Client: Which surface does this nanobody cover? Its target comes from a Neisseriaceae branched-chain amino acid ABC transporter.

Target sequence: MSDYQQAQQQLTEMIDYLRTHQSTDCAAAEREDDDLVRLSLQQRILTPNDSTTIERIDQYYKKFFADKQA

Starting binder: DVQLVESGGGLVQAGGSLRLSCAASGFTFSSDIMYWGRQAPGKGREWVSGISDDGSETAYASSVKGRFTISRDNAKNTLYLQMNNLKPEDTALYYCARPDSNIVPLDIDEFDHWGQGTQVTVSS

Predicted structure:
């Protein structure tokens, strides 16, 4: 799996998490919707040549799920 | 040096419109994603809208979607925010921001540079 393919999969996983774990609190749900919008934009614009961005997505992905461990 | 200079703010009645501009210099504007953010009195900074390097992709915070339109003119190194149907809760310091890379930040603190801002005040 290329670094680009991995970054795209990481974005998909974060998007899917937010869609399936929405808060019932209105303010929190709005922030989660905004996060979905930003992640979706990143997914649409990412290219294989964006090596720095690919690396930063991996770093963000690790932080994103680290906070969600039970 | 990277510079971002916002203009176009002011006092407007609810329901009114304003068009903000952001003049960019010191970097290759046409190669970067650009954002608008805002900070209301006594609140943290809030992401408002983002636009891809060529302008083909845009995204908006849910609180402004359908009312605000982001655009850019890469020939003039200028970013725009058209704000329609303004509400008192839109009152804030508005600033443009440049991310460190072509990543859409999930937190405003990931911005590389942002301007000093232009004040928008919406009266009821």
């Amino acid at each position: 799996m290329s670094d680009y393919q991995q970054a795209q999969q990481q974005l998909t996983e974060m998007i899917d998490y937010l869609r399936t774990h929405q808060s019932t609190d209105c303010a929190a749900a709005e922030r989660e919707d905004d996060d979905l919008v930003r992640l979706s934009l990143q997914q649409r614009i990412l290219t294989p040549n964006d090596s720095t961005t690919i690396e930063r997505i991996d770093q963000y992905y690790k932080k994103f799920f680290a906070d969600k461990q039970a | 040096d990277v510079q971002l200079v916002e203009s176009g703010g002011g006092l407007v009645q609810a329901g009114g419109s304003l068009r903000l501009s952001c003049a960019a210099s010191g970097f290759t504007f046409s190669s970067d994603i650009m954002y608008w953010g805002r900070q209301a009195p006594g609140k943290g900074r809030e992401w408002v809208s983002g636009i891809s390097d060529d302008g083909s992709e845009t995204a908006y915070a849910s609180s402004v979607k359908g009312r605000f339109t982001i655009s850019r003119d890469n020939a003039k190194n200028t970013l725009y925010l058209q704000m329609n149907n303004l509400k008192p809760e839109d009152t804030a310091l508005y600033y443009c921001a440049r991310p460190d890379s072509n990543i859409v930040p999930l937190d405003i603190d990931e911005f590389d540079h942002w301007g000093q801002g232009t004040q928008v005040t919406v009266s009821s």

Consultant: It covers a largely helical face, where the target's hydrophobic L39, L41, I45 and Y60 lie among charged residues, including D34, R38, R44 and R56. Numbering runs sequentially along each chain, without an antibody scheme. All structures and outcomes here are computed rather than measured, and real binding may differ.

Client: The first trial makes G50S and S52E in the binder's CDR2. G50 has no steady contact, and S52 grazes target I45. Is this predicted to improve on the start?

Consultant: No, it is a predicted step backward, with no reliable placement on the target. The larger side chains may fit poorly, but either could be responsible. The start remains the parent sequence, meaning the best design so far, on which each trial builds.

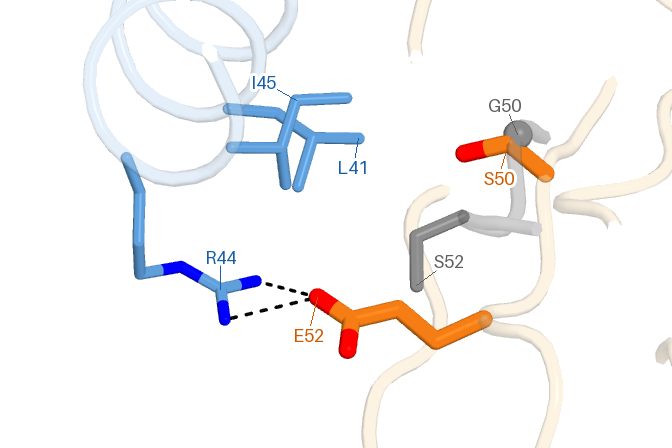
S52E and G50S near target L41, R44 and I45, with old side chains gray, new ones orange and target residues blue. Throughout, dashed lines are the polar contacts of just the one model drawn; the description keeps to bonds found in a majority of the models.

Client: Tell me whether G50F, E57D, T58I and A59W in CDR2 affect binding. E57 forms a salt bridge with target R44 and touches L41 and I45, T58's backbone bonds to R44, and A59 meets L41.

Consultant: They seem to: predicted binding weakens, and the pose is uncertain. The shorter aspartate may reach R44 poorly, or the new aromatic rings may crowd L41.

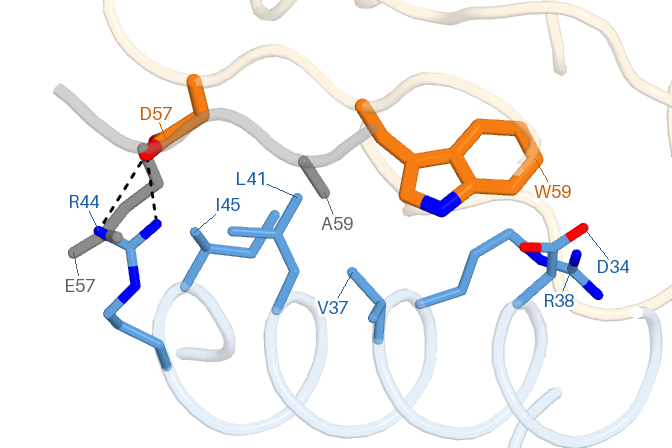
E57D and A59W near target R38, L41, R44 and I45.

Client: Does E57Q, with D100S and P105L in CDR3, do anything at all? E57 and D100 pair with target R44 and R56 respectively, while P105's backbone bonds to target R38.

Consultant: Not really, it is predicted to be neutral, so the parent sequence stays. Q57 hydrogen-bonds to R44, and S100 only brushes R56. L105 lies against target L39, Q42 and Y60, but binder L106 loses L39 and Y60. The neighboring leucines may simply trade roles.

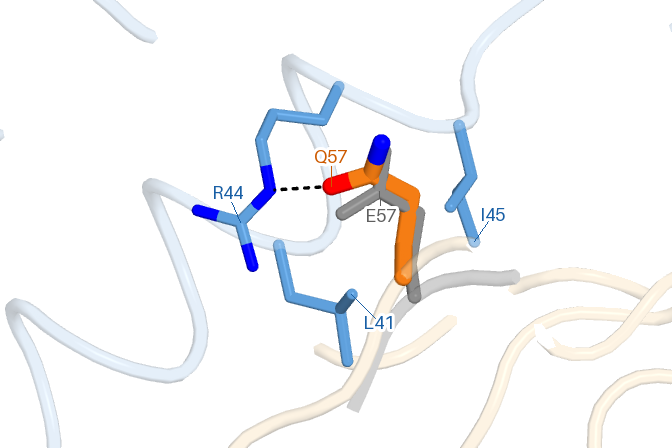
E57Q beside target L41, R44 and I45.

Client: Is weaker binding expected from S101Q, N102T and L106W in CDR3? S101 touches target T52, N102 makes backbone hydrogen bonds with target Q42 and T53, and L106 rests on target L39 and Y60.

Consultant: Yes, weaker binding is predicted. No dependable pose emerges, so crowding by the bulky tryptophan is only a guess.

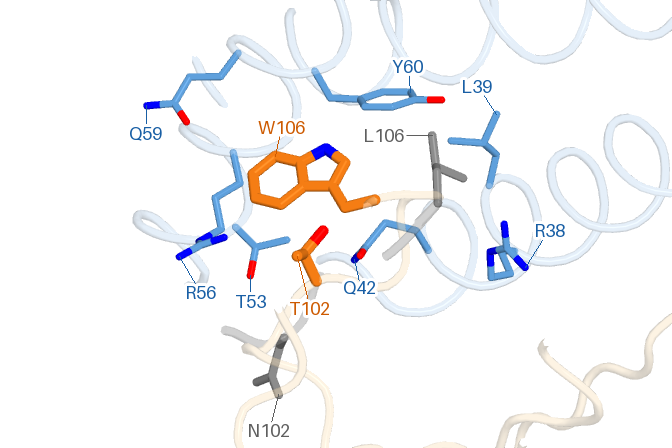
L106W and N102T near target L39, Q42, T53 and Y60.

Client: Are I33D, I103A and L106D predicted to improve on the parent sequence? I33 in CDR1 touches target I45, I103 in CDR3 meets target Q42, T53 and R56, and L106 covers target L39 and Y60.

Consultant: No, they are a large predicted step backward, without a settled pose. Putting charges against hydrophobic patches probably costs favorable interactions with water, though no mutation is isolated.

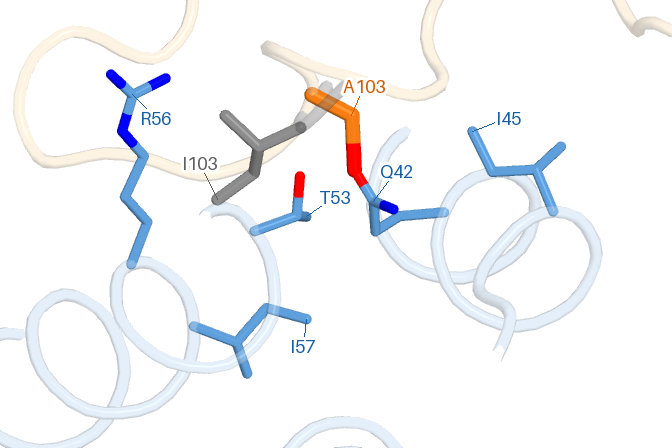
I103A near target Q42, T53 and R56.

Client: Tell me whether D100W and L106Q affect binding. They replace the binder's salt bridge to target R56 and its leucine against target L39 and Y60.

Consultant: They seem to: modelled binding weakens, and the binder's position is unclear. Polar glutamine may suit that hydrophobic patch poorly, and tryptophan may be hard to accommodate.

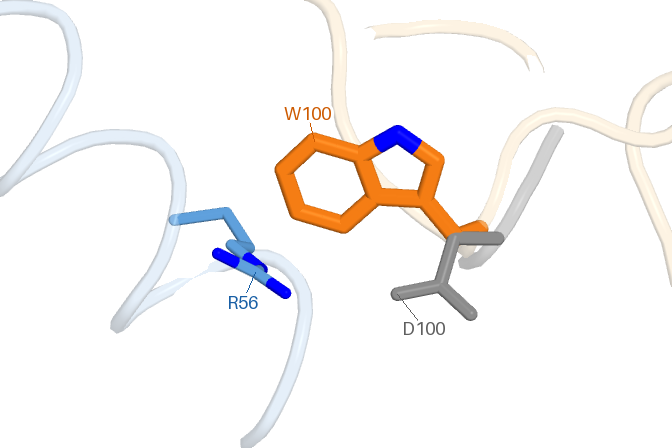
D100W beside target R56.

Client: Do I33Y, E57L, N102T and P105Y do anything to binding? I33 touches target I45 and E57 pairs with target R44, while N102 and P105 make backbone bonds with target Q42, T53 and R38 between them.

Consultant: Yes, they are predicted to weaken it, leaving no trustworthy contacts to inspect. Leucine cannot offer R44 a polar partner, which may contribute, as may the bulk of the tyrosines.

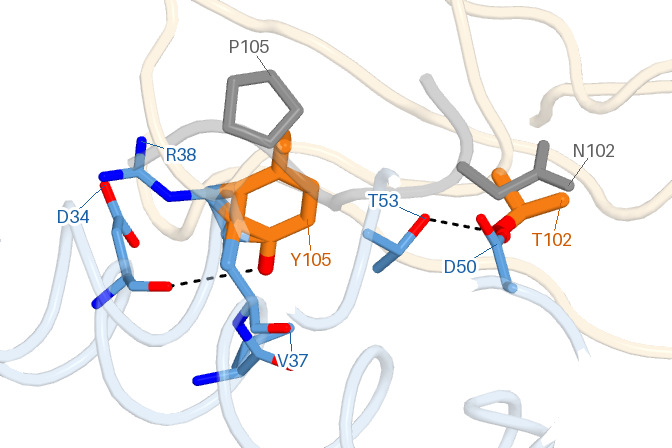
N102T and P105Y near target D34, R38, D50 and T53.

Client: Is weaker binding predicted for I33T, E57Q, L106D and E110D? The first three positions contact target I45, R44 and the L39/Y60 patch respectively; E110 in CDR3 has no steady partner.

Consultant: Yes, weaker binding is expected, with no clear docking arrangement. Aspartate at the hydrophobic patch is again a suspect, but it never appears alone.

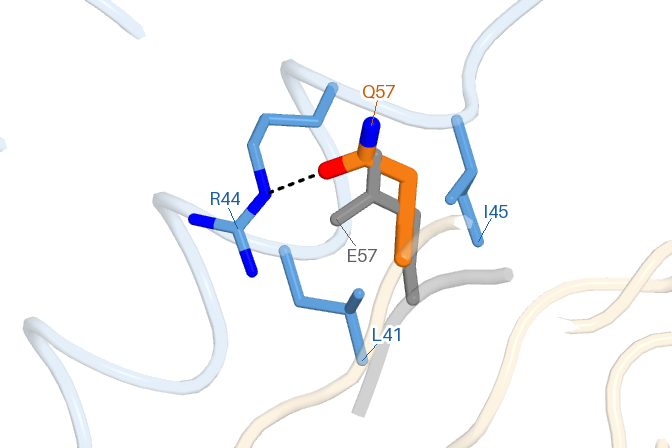
E57Q near target L41, R44 and I45.

Client: Are S56K, P105L and L106P predicted to be an improvement? S56 in CDR2 makes no lasting contact, P105's backbone bonds to target R38, and L106 sits on target L39 and Y60.

Consultant: Yes, a predicted improvement, and all three enter the parent sequence. L105 keeps the backbone bond and reaches target Q42, R56, I57 and Y60, while P106 covers target D35, R38, L39 and Y60. Binder V104 gains a backbone bond to R38, and K56 finds no steady partner. Unlike the earlier adjacent leucines, leucine and proline both engage the patch, perhaps because proline's ring holds the loop in a suitable shape.

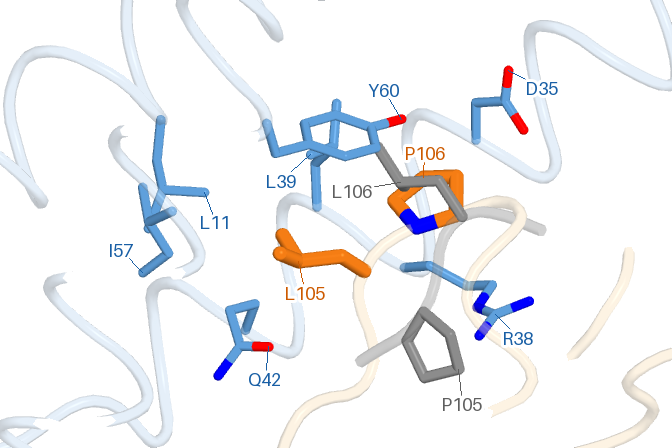
P105L and L106P among target D35, R38, L39, Q42, I57 and Y60.

Client: Tell me whether K56S, E57Q, I103S and P106D affect binding. K56 is unengaged, E57 pairs with target R44, I103 touches target T53 and R56, and P106 spans target D35, R38, L39 and Y60.

Consultant: They seem to: computed binding weakens. S56 stays unengaged, Q57 hydrogen-bonds to R44, and S103 makes only glancing contact. D106 leaves proline's patch for a salt bridge with R56, and binder L105 loses its backbone bond to R38. The new charge pair probably cannot repay those losses.

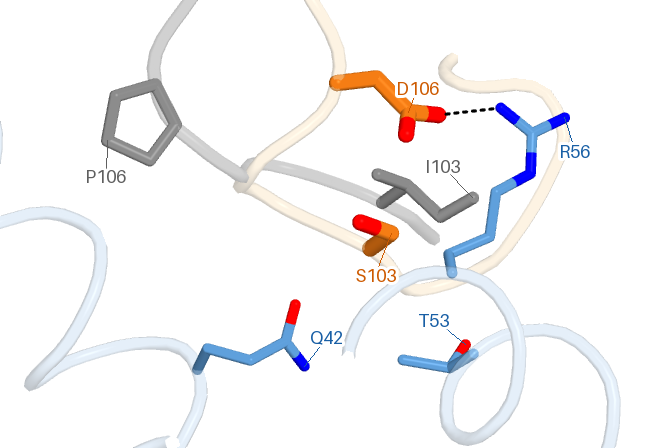
P106D and I103S near target Q42, T53 and R56, with the old binder laid onto the new pose.

Client: Do I33W, L105A and D107Y do anything to binding? I33 touches target I45, L105 lies against target Q42, R56, I57 and Y60, and D107 in CDR3 sits near the like-charged target D35.

Consultant: Yes, they sharply weaken predicted binding, and no reliable pose remains. Any relief of charge repulsion is apparently outweighed, plausibly by shortening leucine to alanine, although the added rings may also interfere.

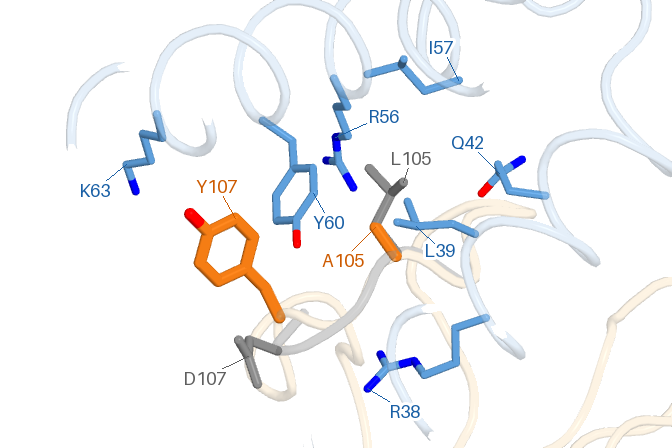
L105A and D107Y near target Q42, R56, I57 and Y60.

Client: Is weaker binding expected from S52D, S101E, V104P and I108M? S52 grazes target I45. In CDR3, S101 contacts target T52 and T53, V104's backbone bonds to target R38 and Q42, and I108 contacts target R38 and Y60.

Consultant: Yes, much weaker binding is predicted, with the placement unresolved. Proline lacks a backbone amide hydrogen and restricts loop shape, so it could disrupt V104's bonds. The other mutations may share the blame.

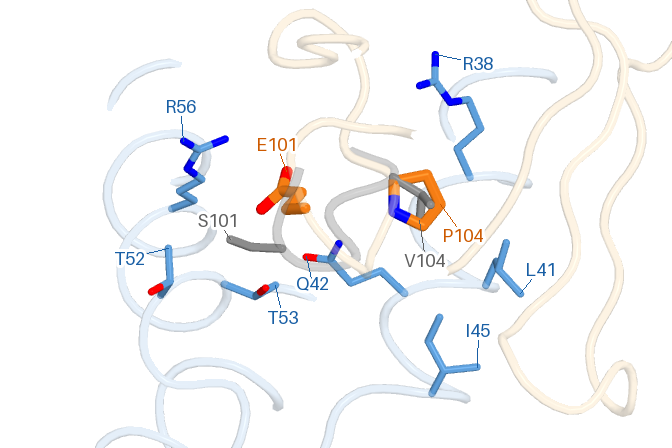
V104P and S101E near target R38, Q42, T52 and T53.

Client: Are I103S and F111Y, both in CDR3, predicted to improve on the parent sequence? I103 rests against target T53 and R56, and F111 has no regular target contact.

Consultant: Yes, a predicted improvement, and both carry forward. S103 only skims the target, and Y111 stays unengaged. Binder D100 gains a salt bridge and a backbone bond with R56, while binder E110 loses its bridge there. The smaller serine may let the loop settle differently around R56, but an indirect effect of tyrosine remains possible.

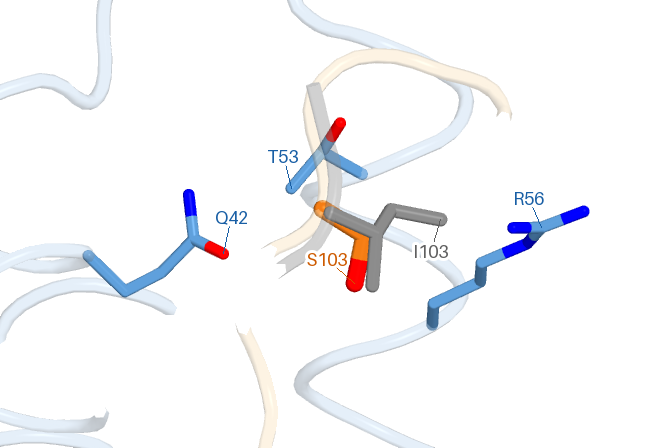
I103S beside target Q42, T53 and R56.

Client: Tell me whether P99S, S101N, V104F and L105G in CDR3 affect binding. P99 has no steady partner, S101 contacts target T52 and T53, V104 meets target L41 and Q42, and L105 lies on target R56 and I57.

Consultant: They seem to: predicted binding falls steeply, with no convincing pose. Glycine removes leucine's side chain and may loosen the loop, while phenylalanine may overfill valine's space.

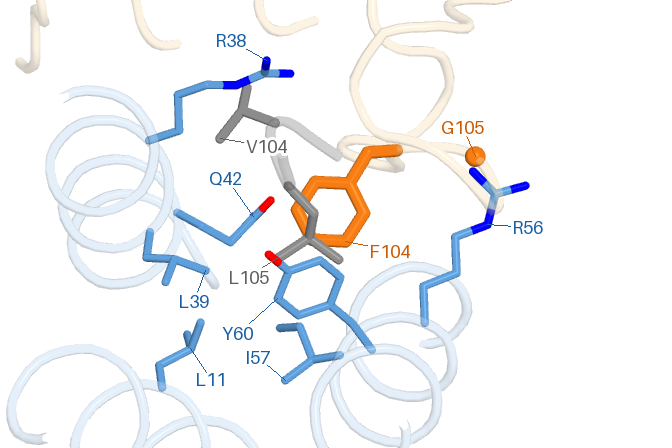
V104F and L105G near target R38, Q42, R56 and I57, with the variant laid onto the earlier design's pose.

Client: Do S101G, L105T and P106L do anything to binding? S101 meets target T52 and T53, L105 covers target R56 and I57, and P106 covers target D35, R38, L39 and Y60.

Consultant: Yes, they greatly weaken it in the prediction. G101 keeps a backbone bond to T53, but T105 merely brushes target R38 and Q42, and L106 holds only R38 and Y60. Threonine is probably too short and polar to replace leucine.

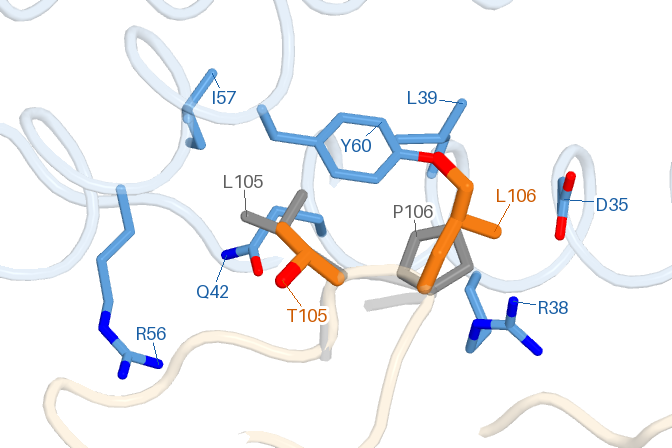
L105T and P106L among target D35, R38, L39, R56, I57 and Y60.

Client: Is weaker binding predicted for just L105G and P106L, starting from those same contacts?

Consultant: Yes, far weaker binding is expected. G105 hardly reaches target R38, while L106 touches target R38, Q42 and Y60. Backbone bonds to target T53 and R56 also disappear. This ties the loss to the pair, and suggests that a leucine one position along cannot stand in for L105.

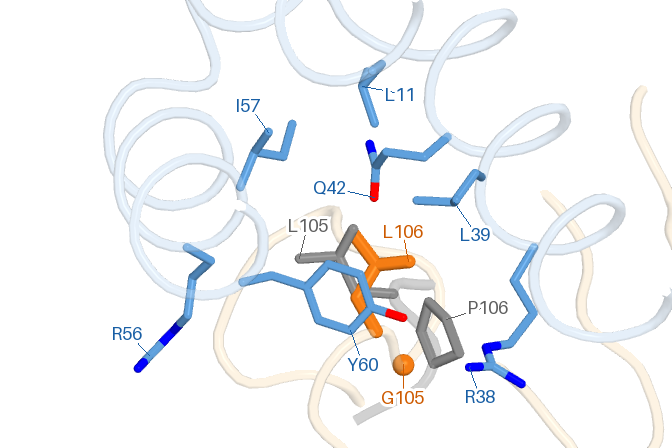
P106L and L105G near target R38, L39, Q42, I57 and Y60.

Client: Are I33V, G50I, E57Q and D100S predicted to be an improvement? I33 touches target I45, G50 now grazes target L41, and E57 and D100 form salt bridges with target R44 and R56 respectively.

Consultant: Yes, a predicted improvement, and all four join the parent sequence. I50 nestles against target R38 and L41, and Q57 hydrogen-bonds to R44, while V33 and S100 make only faint contact. Binder Y35 gains a hydrogen bond to R38, and framework W47 reaches target D34. Isoleucine may fill a gap left by glycine. That is plausible because E57Q and D100S appear in the neutral trial, but G50I is never tested alone.

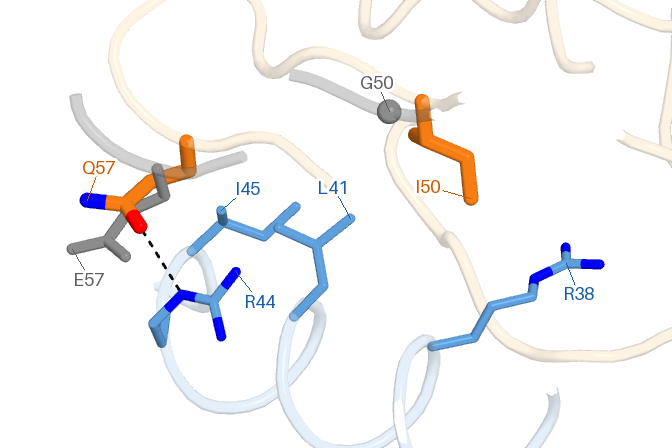
E57Q and G50I beside target R38, L41, R44 and I45.

Client: Tell me whether D53A and P106L affect binding. D53 in CDR2 has no steady contact, while P106 rests on target D35, R38, L39 and Y60.

Consultant: They seem to: modelled binding weakens. A53 remains unengaged. L106 makes a backbone bond to R38 but shifts onto target R56, which binder L105 loses, and binder Y35 gives up its bond to R38. This suggests that proline helps organize the loop, though D53A could act indirectly.

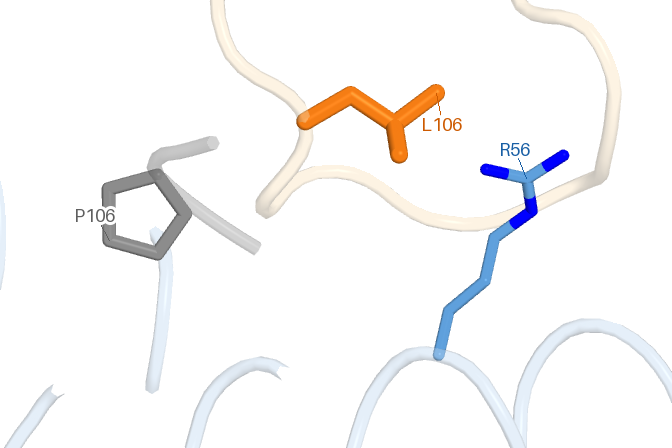
P106L near target R56, with the old binder laid onto the new pose.

Client: Do Q57E, L105G, P106L and E110D do anything to binding? Q57 hydrogen-bonds to target R44, L105 meets target R56, I57 and Y60, P106 covers its usual patch, and E110 again pairs with R56.

Consultant: Yes, they are predicted to weaken it greatly. E57 and D110 form salt bridges with R44 and R56 respectively, and L106 reaches I57 and Y60, but G105 scarcely meets target R38. The charge pairs apparently cannot compensate for losing the leucine and proline arrangement.

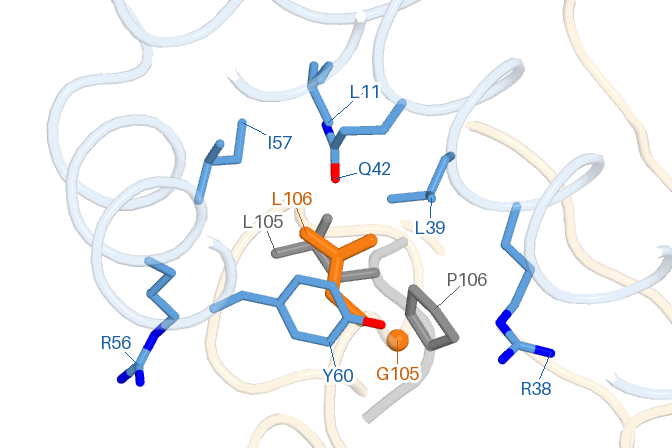
P106L and L105G among target R38, L39, R56, I57 and Y60.

Client: Which design comes out best overall?

Consultant: The parent sequence carrying I33V, G50I, S56K, E57Q, D100S, I103S, P105L, L106P and F111Y. It is predicted to bind far better than the start, with a confidently modelled interface.

Its sequence is: DVQLVESGGGLVQAGGSLRLSCAASGFTFSSDVMYWGRQAPGKGREWVSIISDDGKQTAYASSVKGRFTISRDNAKNTLYLQMNNLKPEDTALYYCARPSSNSVLPDIDEYDHWGQGTQVTVSS

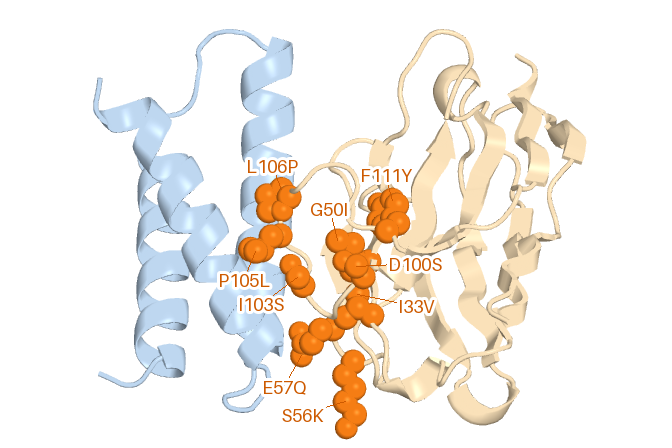
The whole final complex, with the target pale blue, the binder pale orange and side chains that differ from the start as orange spheres.

Client: What does this target want from a binder?

Consultant: The predictions favor a closely fitted hydrophobic stretch in CDR3. V104 lies on target L41, Q42 and I45, L105 reaches target R56, I57 and Y60, and P106 covers target D35, R38, L39 and Y60. Backbone hydrogen bonds to R38 and Q42 secure this stretch.

Around it, the favored design places aliphatic I50 against target R38 and L41, with binder Y35 and W47 also engaging R38. Polar partners complete the interface: Q57 and the T58 backbone for target R44, framework S62 for target E30 and D34, and S101 and E110 for target R56. Binder positions 57 and 100 need not be acidic, and a small serine serves at 103.

The predictions disfavor shrinking L105 to glycine, alanine or threonine, replacing P106 with leucine or aspartate, and putting proline or phenylalanine at 104. Because the mutations come in groups, these individual preferences are inferences, but together they favor preserving the loop's hydrophobic fit and backbone bonds over adding salt bridges.